Side-chain changes in a minibinder against an actinomycete glycosyl transferase domain

The binder covered a largely hydrophobic surface on a glycosyl transferase family 1 domain-containing protein from Actinomycetes. Two helical stretches of the target presented aliphatic and aromatic side chains, with basic residues and a strand alongside. None of these binders was made or assayed, and all structures and binding effects were predicted.

Target sequence: MKLGFACSWDPVPEPTWSYTPWNLREALRSRAEVVDLGVTHSSLVRLGLKAAHARRVNGQWVSMWRHSRAARFYEESVLRKACSSLAPDAVLQIQDLAVLSRPYFLVQDLSYDVLLELLAREGSLTHFPSLSADSVQWSADRQRRVYASAAGVFAMSRWFADHLVSVTGLPASRVHVVNPGISALSGAVSDDVFARRVSSRRKLLMVGKDFHTKGGDQVVKALSVLRRDVDPAITLTVVGPSAWPLPGEVPDGVSFLGRLPVSELADLYDAHDLFVLPSRFEGFGIAFVEALSRGLPCVGRDAFAMPEIISAGRTGELVRSEEPEDLAKVIASVLADDSIYQHTWDAREETARHYSWGRAADDVVRIAGQG

Starting binder, 73 residues: SKYKDFLEDFLDDYDDAQPDEEGDPEDRAAFREVLRNYDAYERRLGREPTEADMDDFEREFDDQFGDDFFDEF

The predicted pose of the binder on its target:
Amino acid sequence: MKLGFACSWDPVPEPTWSYTPWNLREALRSRAEVVDLGVTHSSLVRLGLKAAHARRVNGQWVSMWRHSRAARFYEESVLRKACSSLAPDAVLQIQDLAVLSRPYFLVQDLSYDVLLELLAREGSLTHFPSLSADSVQWSADRQRRVYASAAGVFAMSRWFADHLVSVTGLPASRVHVVNPGISALSGAVSDDVFARRVSSRRKLLMVGKDFHTKGGDQVVKALSVLRRDVDPAITLTVVGPSAWPLPGEVPDGVSFLGRLPVSELADLYDAHDLFVLPSRFEGFGIAFVEALSRGLPCVGRDAFAMPEIISAGRTGELVRSEEPEDLAKVIASVLADDSIYQHTWDAREETARHYSWGRAADDVVRIAGQG
Amino acid sequence: SKYKDFLEDFLDDYDDAQPDEEGDPEDRAAFREVLRNYDAYERRLGREPTEADMDDFEREFDDQFGDDFFDEF
Repeated sequence: MKLGFACSWDPVPEPTWSYTPWNLREALRSRAEVVDLGVTHSSLVRLGLKAAHARRVNGQWVSMWRHSRAARFYEESVLRKACSSLAPDAVLQIQDLAVLSRPYFLVQDLSYDVLLELLAREGSLTHFPSLSADSVQWSADRQRRVYASAAGVFAMSRWFADHLVSVTGLPASRVHVVNPGISALSGAVSDDVFARRVSSRRKLLMVGKDFHTKGGDQVVKALSVLRRDVDPAITLTVVGPSAWPLPGEVPDGVSFLGRLPVSELADLYDAHDLFVLPSRFEGFGIAFVEALSRGLPCVGRDAFAMPEIISAGRTGELVRSEEPEDLAKVIASVLADDSIYQHTWDAREETARHYSWGRAADDVVRIAGQG
Repeated sequence: SKYKDFLEDFLDDYDDAQPDEEGDPEDRAAFREVLRNYDAYERRLGREPTEADMDDFEREFDDQFGDDFFDEF
């Protein structure tokens, strides 16, 4: 089977969508004949779209140009031409690029129906600050047309697969859960890391670029409660934002490291005792899987895919409220629980085996090949 | 140039595909501004731009918005 691989690449392709399409394509190449149908944007088209959709947000220019009608039209046009020219047997689309005349499958972590649901529930889309309600509705309507002709959708989580069936209304037979992989982190985790975590549990870690969306404000407040009420030696390392995102100086107990290269992630996880990321919005949560593959227990939010990644009471816990005291209580309970640390350590290798791009590619080829 | 021709072809195709309602007037104004800046750049350059020249043009155009212009969303 000749499989077309269709992705709207960033100018530097490999980091596109946290390496997801790049790693999936490379894994597929050893299992099937892959024809690259990649979409890149002409410089003038990209600049025009950026300028047309630029908005002033909190004193900075922000452009959600990739969600625009014109960007979608461009991607469809380029993909349809490439598909007609190269004539693959089926197409795997990274997200929802186009309705095609050939059989096609989508790979997704979220939908615009999820965004519509958030908008209805919360009154705004704080995590997508330049998207209007009308643009989200248009995008949802378009996306439903792409779904209607799809041979199947590979949903990255059970949570999203269930949403596609129950809210979007896709037949369950066309929705397949295919968990993503993670990048191979360098080196095996040393037994010395586990030994340290048995003897001392005080170093919290948060990794994520979008501080507020990842719940960083709640985490910093929870740290203050923990240092006051539990142990003043508890610390938090924050990685991801380019500059400290809260007013004032970095608080006592916080170590702000900014952005770090992917090559440093293994050492970063290994140096800490608990991964804390109570995200308010999460497509999947690769960072949780990365932490768990290093034997690092996790605290997340009881929302989105986090409950299926974090086994509450076994590999971590889930917070259910925005209250800093509740997060502090959840963190303290995990830090005190020897069985969570033992279960997480024991499960680390199985986590890495399950969340592999090789396994994801095997599932894609098996299911796409049945058509 | 091939870059300008590509943009103009894209805009023609996009306009033709729209329903009877016109697209966003701000979209057209933004694309016209990019074309004016590109024409000025090409004239200063005095030759068909290479991909490296187009990277330089992009940086020059983005400088009109100052250091606050970001495209990482």

Binder helix 1 lay against target L44, V45, A70, F73 and Y74, while helix 2 covered the stretch around target L47 to A52. Helix 3 touched target L44 and L47 and formed salt bridges with R46 and K50.

Step 1. L7W replaced a helix 1 leucine that rested on target L44 and V45. Judged against the starting design, the variant's predicted hold was looser, and it was set aside. It could not be placed reliably on the target; the indole may have been too bulky for this position.

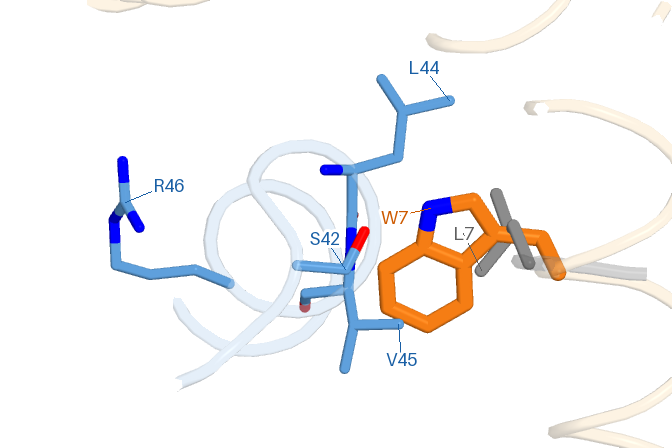
L7W, overlaid on the earlier pose near target S42, L44, V45 and R46, with the old side chain gray, the new one orange and target residues blue. Here and below, any dashes link polar atoms that lie close in one sampled model; some don't hold up in repeat predictions, and the text doesn't count them.

Step 2. F10D replaced a helix 1 ring lying among target V45, A70, F73 and Y74, and M54Q altered a helix 3 contact with target L44. The computed outcome was negative for binding, so the start remained the current lead. No dependable bound arrangement emerged. Both changes brought polar groups to hydrophobic contacts, and either could have been responsible.

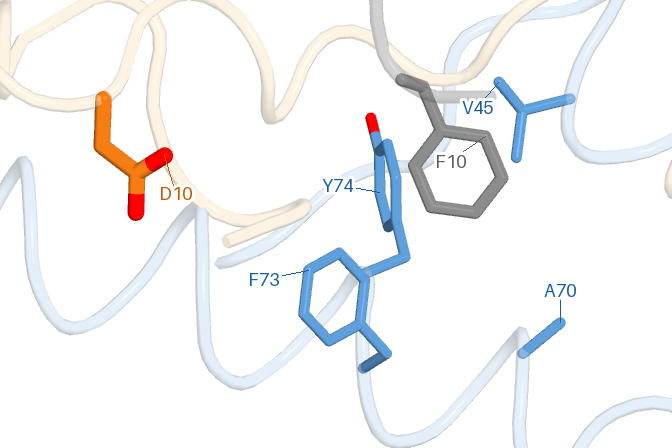
F10D, overlaid on the earlier pose, with target V45, A70, F73 and Y74.

Step 3. F10Y added a hydroxyl to the same ring, while E58Y replaced a helix 3 glutamate that paired with target R46 and touched L47. The prediction read as a probable loss in affinity, and neither was kept. The new contacts were uncertain, but a buried hydroxyl or a missing salt bridge could have been costly.

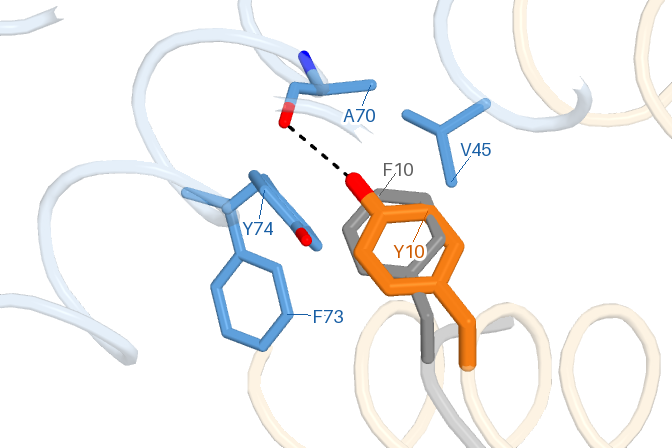
F10Y with target V45, A70, F73 and Y74.

Step 4. F10P alone replaced that phenylalanine. With proline there, the binder's engagement was expected to be impaired, and the current lead stood. No reliable placement was found. Proline probably both gave up the ring's packing and disturbed helix 1, since it lacks a backbone amide hydrogen.

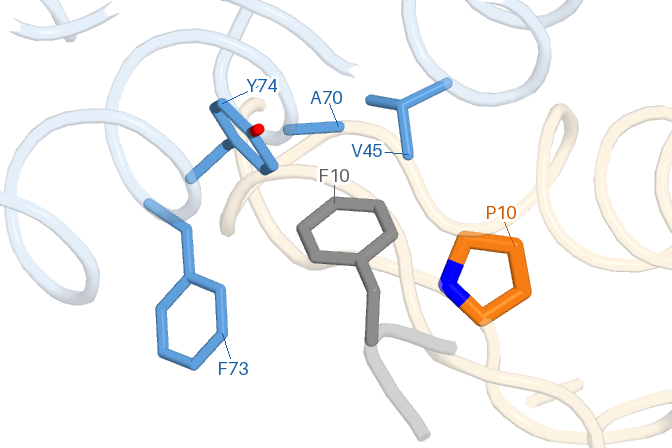
F10P, overlaid on the earlier pose, with target V45, A70, F73 and Y74.

Step 5. A17P changed a helix 1 alanine touching target F73, and F70M changed a strand residue that grazed target W61, V62 and S63. Against the current lead, the modelled hold was looser, and the pair was dropped. The binding geometry was unresolved; helix distortion by proline was plausible but could not be separated from loss of the ring.

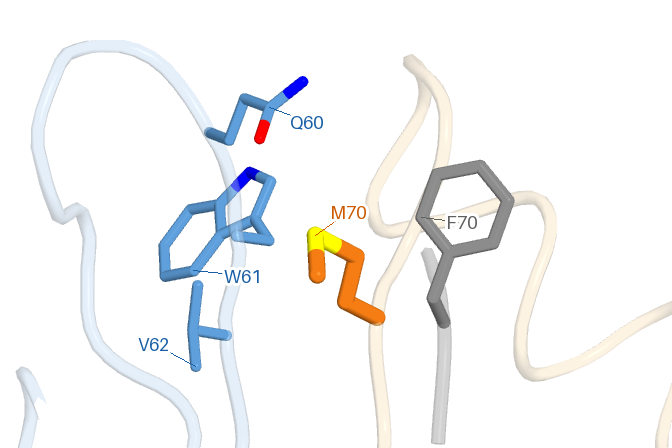
F70M with target Q60, W61 and V62.

Step 6. V34A shortened a helix 2 contact with target L47, and F70Y added a hydroxyl to the lightly engaged strand ring. The computed comparison came out negative for binding, leaving the current lead in place. Reduced packing on target L47 was one possible cause, though no trustworthy pose was available to support it.

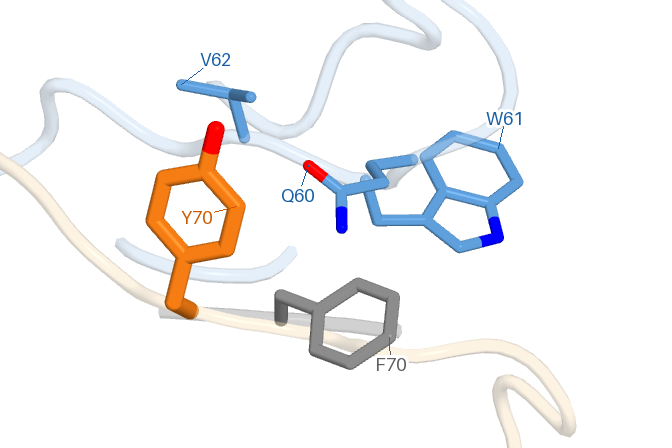
F70Y with target Q60, W61 and V62.

Step 7. F6E replaced a helix 1 phenylalanine that touched target S42, V45 and Y74. The prediction pointed to a gain in affinity, and the variant became the current lead. The glutamate kept only target S42, while binder V34 gained target G48. These contacts did not readily explain the gain; the position may have been exposed enough to suit a charged side chain.

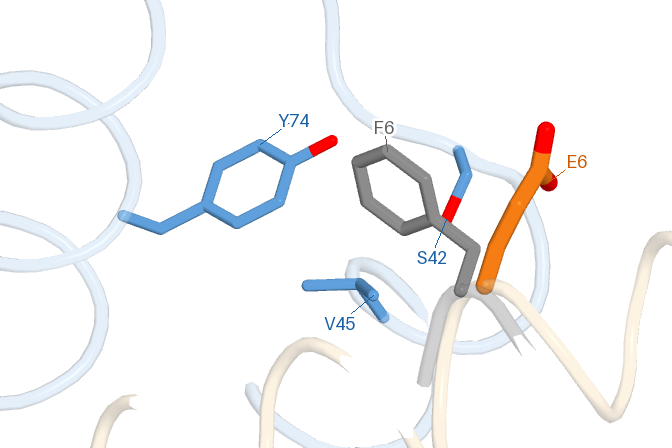
F6E with target S42, V45 and Y74.

Step 8. F31S removed a helix 2 ring from target G48 and L49, and F57I removed a helix 3 ring from target L44 and L47. With both changes, engagement was predicted to be severely impaired, and they were discarded. The variant had no well-defined placement. Smaller side chains probably covered this hydrophobic helix poorly, although the share of each was unknown.

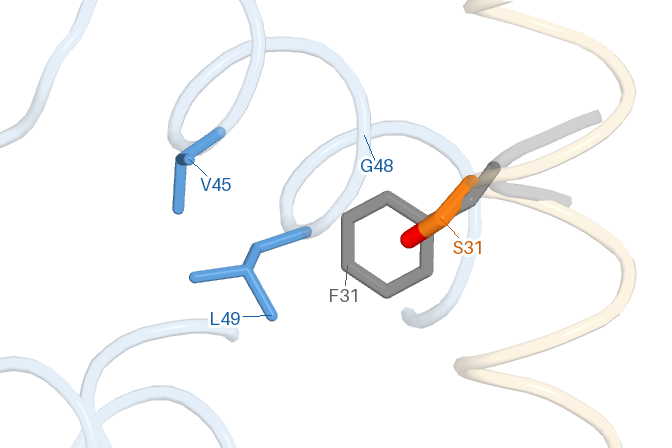
F31S with target V45, G48 and L49.

Step 9. D62E lengthened a helix 3 acid paired with target K50, and D71W replaced a strand aspartate with no persistent target contact. Judged against the current lead, the predicted hold was firmer, and both were carried forward. Binder E62 kept the salt bridge and reached target L47, while the tryptophan met target V62. The binder shifted, bringing its M54 onto target S43 but drawing its V34 and F65 off target G48 and A54, respectively. Added nonpolar contact from either change may have helped.

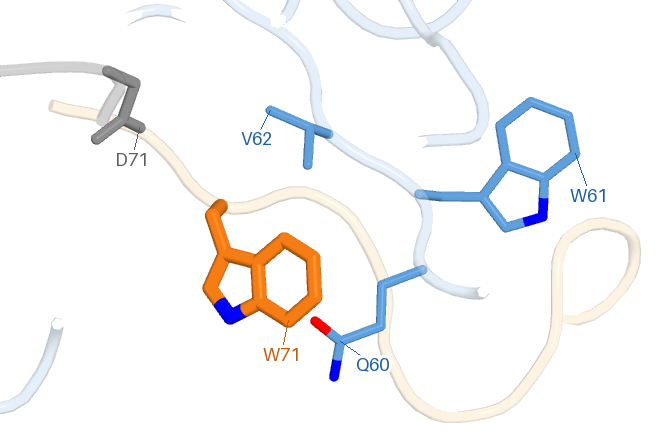
D71W with target Q60, W61 and V62, the earlier binder overlaid on the new pose.

Step 10. E58Y, now alone, replaced the glutamate that bridged target R46 and K50 and touched L47. The computed effect on binding was negative, and glutamate was retained. Tyrosine hydrogen-bonded to target R46 and lay against R46 and L47, but the salt bridges were gone and binder E62 left target L47. A neutral ring apparently could not make up for the charge pairing.

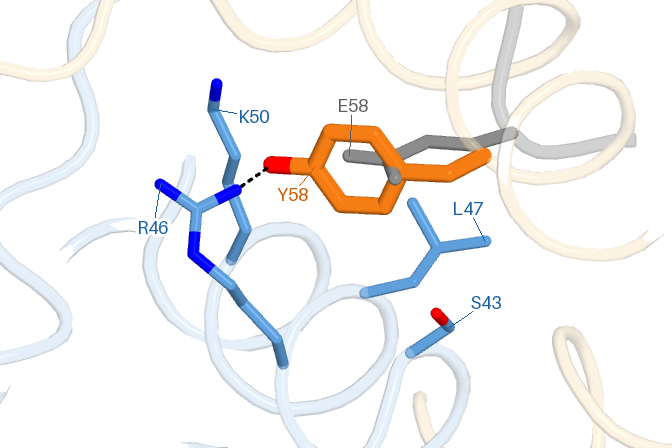
E58Y with target S43, R46, L47 and K50.

Step 11. M54S shortened the methionine on target S43 and L44, and F73S replaced the binder's terminal ring, which lay on target M64 and F128. The prediction indicated a large loss in affinity, so neither was adopted. Binder S54 only brushed target S43, and binder S73 only skimmed target S63, W65 and R66. Lost hydrophobic packing at one or both sites was the likely cause.

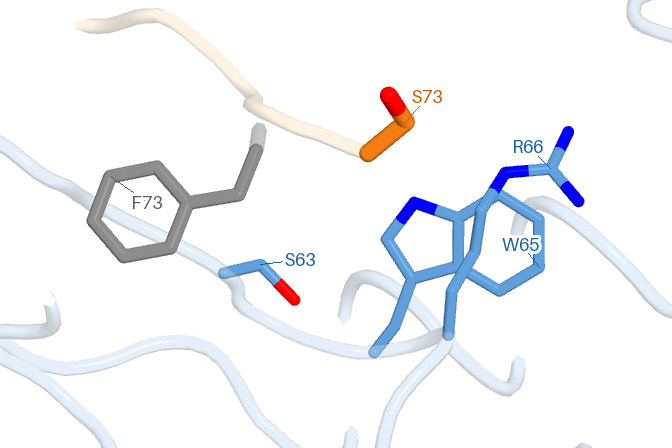
F73S with target S63, W65 and R66, the earlier binder overlaid on the new pose.

Step 12. L7A trimmed the leucine on target L44 and V45, and D27L replaced a helix 2 aspartate that scarcely reached target A52 and H53. With this pair, engagement was expected to be greatly enhanced, and the variant became the current lead. The alanine kept target L44, and the new leucine reached target A70. Binder F10 gained target L49, and binder F69 gained target K50. Exchanging a charge for leucine beside a nonpolar surface may have helped, as may reduced bulk on helix 1; neither was tested alone.

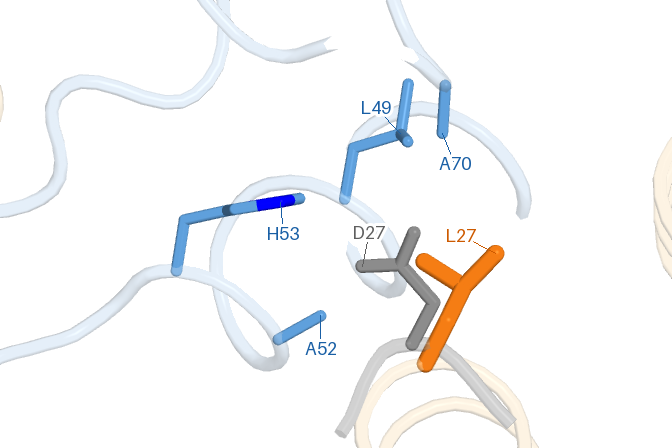
D27L with target L49, A52, H53 and A70.

Step 13. F10V replaced the ring now spanning target V45, L49, A70, F73 and Y74, and F61M replaced a helix 3 ring on target L47 and A51. The modelled hold was looser than that of the current lead, which was kept. Valine reached only target V45 and Y74, and methionine only target L47. Binder E6 lost target S42, and binder E62 lost target L47 and its bridge to K50. The replacements probably filled the interface less completely.

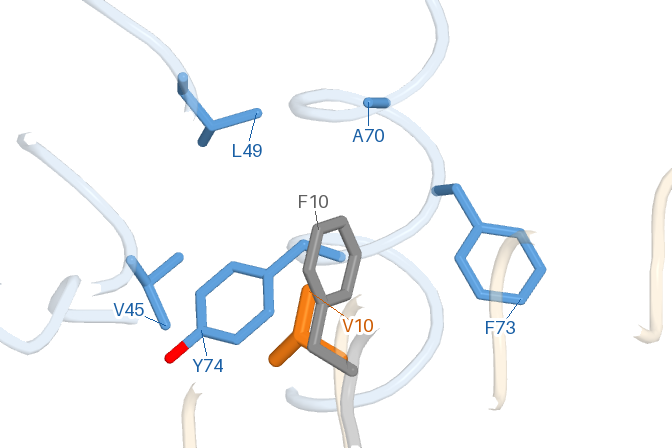
F10V with target V45, L49, A70, F73 and Y74.

Step 14. Y14D replaced a helix 1 tyrosine on target A70 and F73, and E72F replaced a loop glutamate in faint contact with target S63, M64 and K209. The computed outcome was strongly negative for binding, and the pair was rejected. The phenylalanine met target K50 and W65, and binder D68 paired with target R56, but the new aspartate hardly touched the tyrosine's former partners. Binder A7, F10 and F69 lost target L44, F73 and K50, respectively. Weakened helix 1 packing may have outweighed the additions.

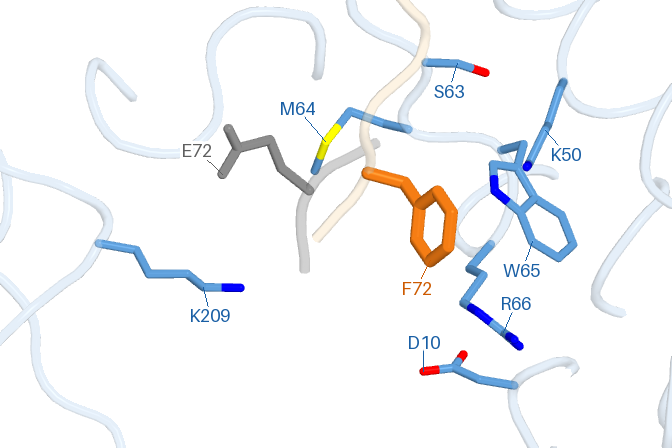
E72F with target K50, S63, M64, W65 and K209.

The best design came from step 12 and carried F6E, L7A, D27L, D62E and D71W. It was predicted to bind far better than the start, with a confidently modelled interface.

Final binder: SKYKDEAEDFLDDYDDAQPDEEGDPELRAAFREVLRNYDAYERRLGREPTEADMDDFEREFEDQFGDDFFWEF

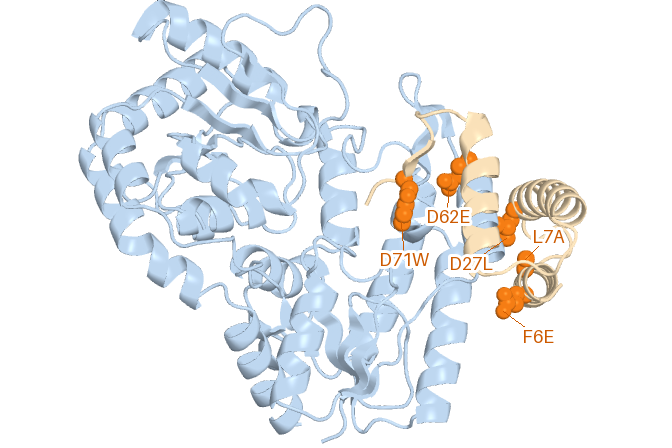
The final complex, with the target pale blue, the binder pale orange and side chains that differ from the start as orange spheres.

The predictions favored broad hydrophobic coverage of the target helices. Binder F10 and Y14 lay against target A70 and F73, while binder F31, V34, M54, F57 and F61 covered the helix around target L44 and L47. Every variant altering these positions fared worse, although only F10 was changed alone. Acids at binder positions 58 and 62 suited the basic patch of target R46 and K50, and glutamate was preferred to phenylalanine at binder position 6. Binder A7 with L27, and E62 with W71, were favored as pairs. The predictions argued against proline in helix 1, tryptophan at binder position 7, tyrosine at 58, and small polar replacements for the main hydrophobic contacts.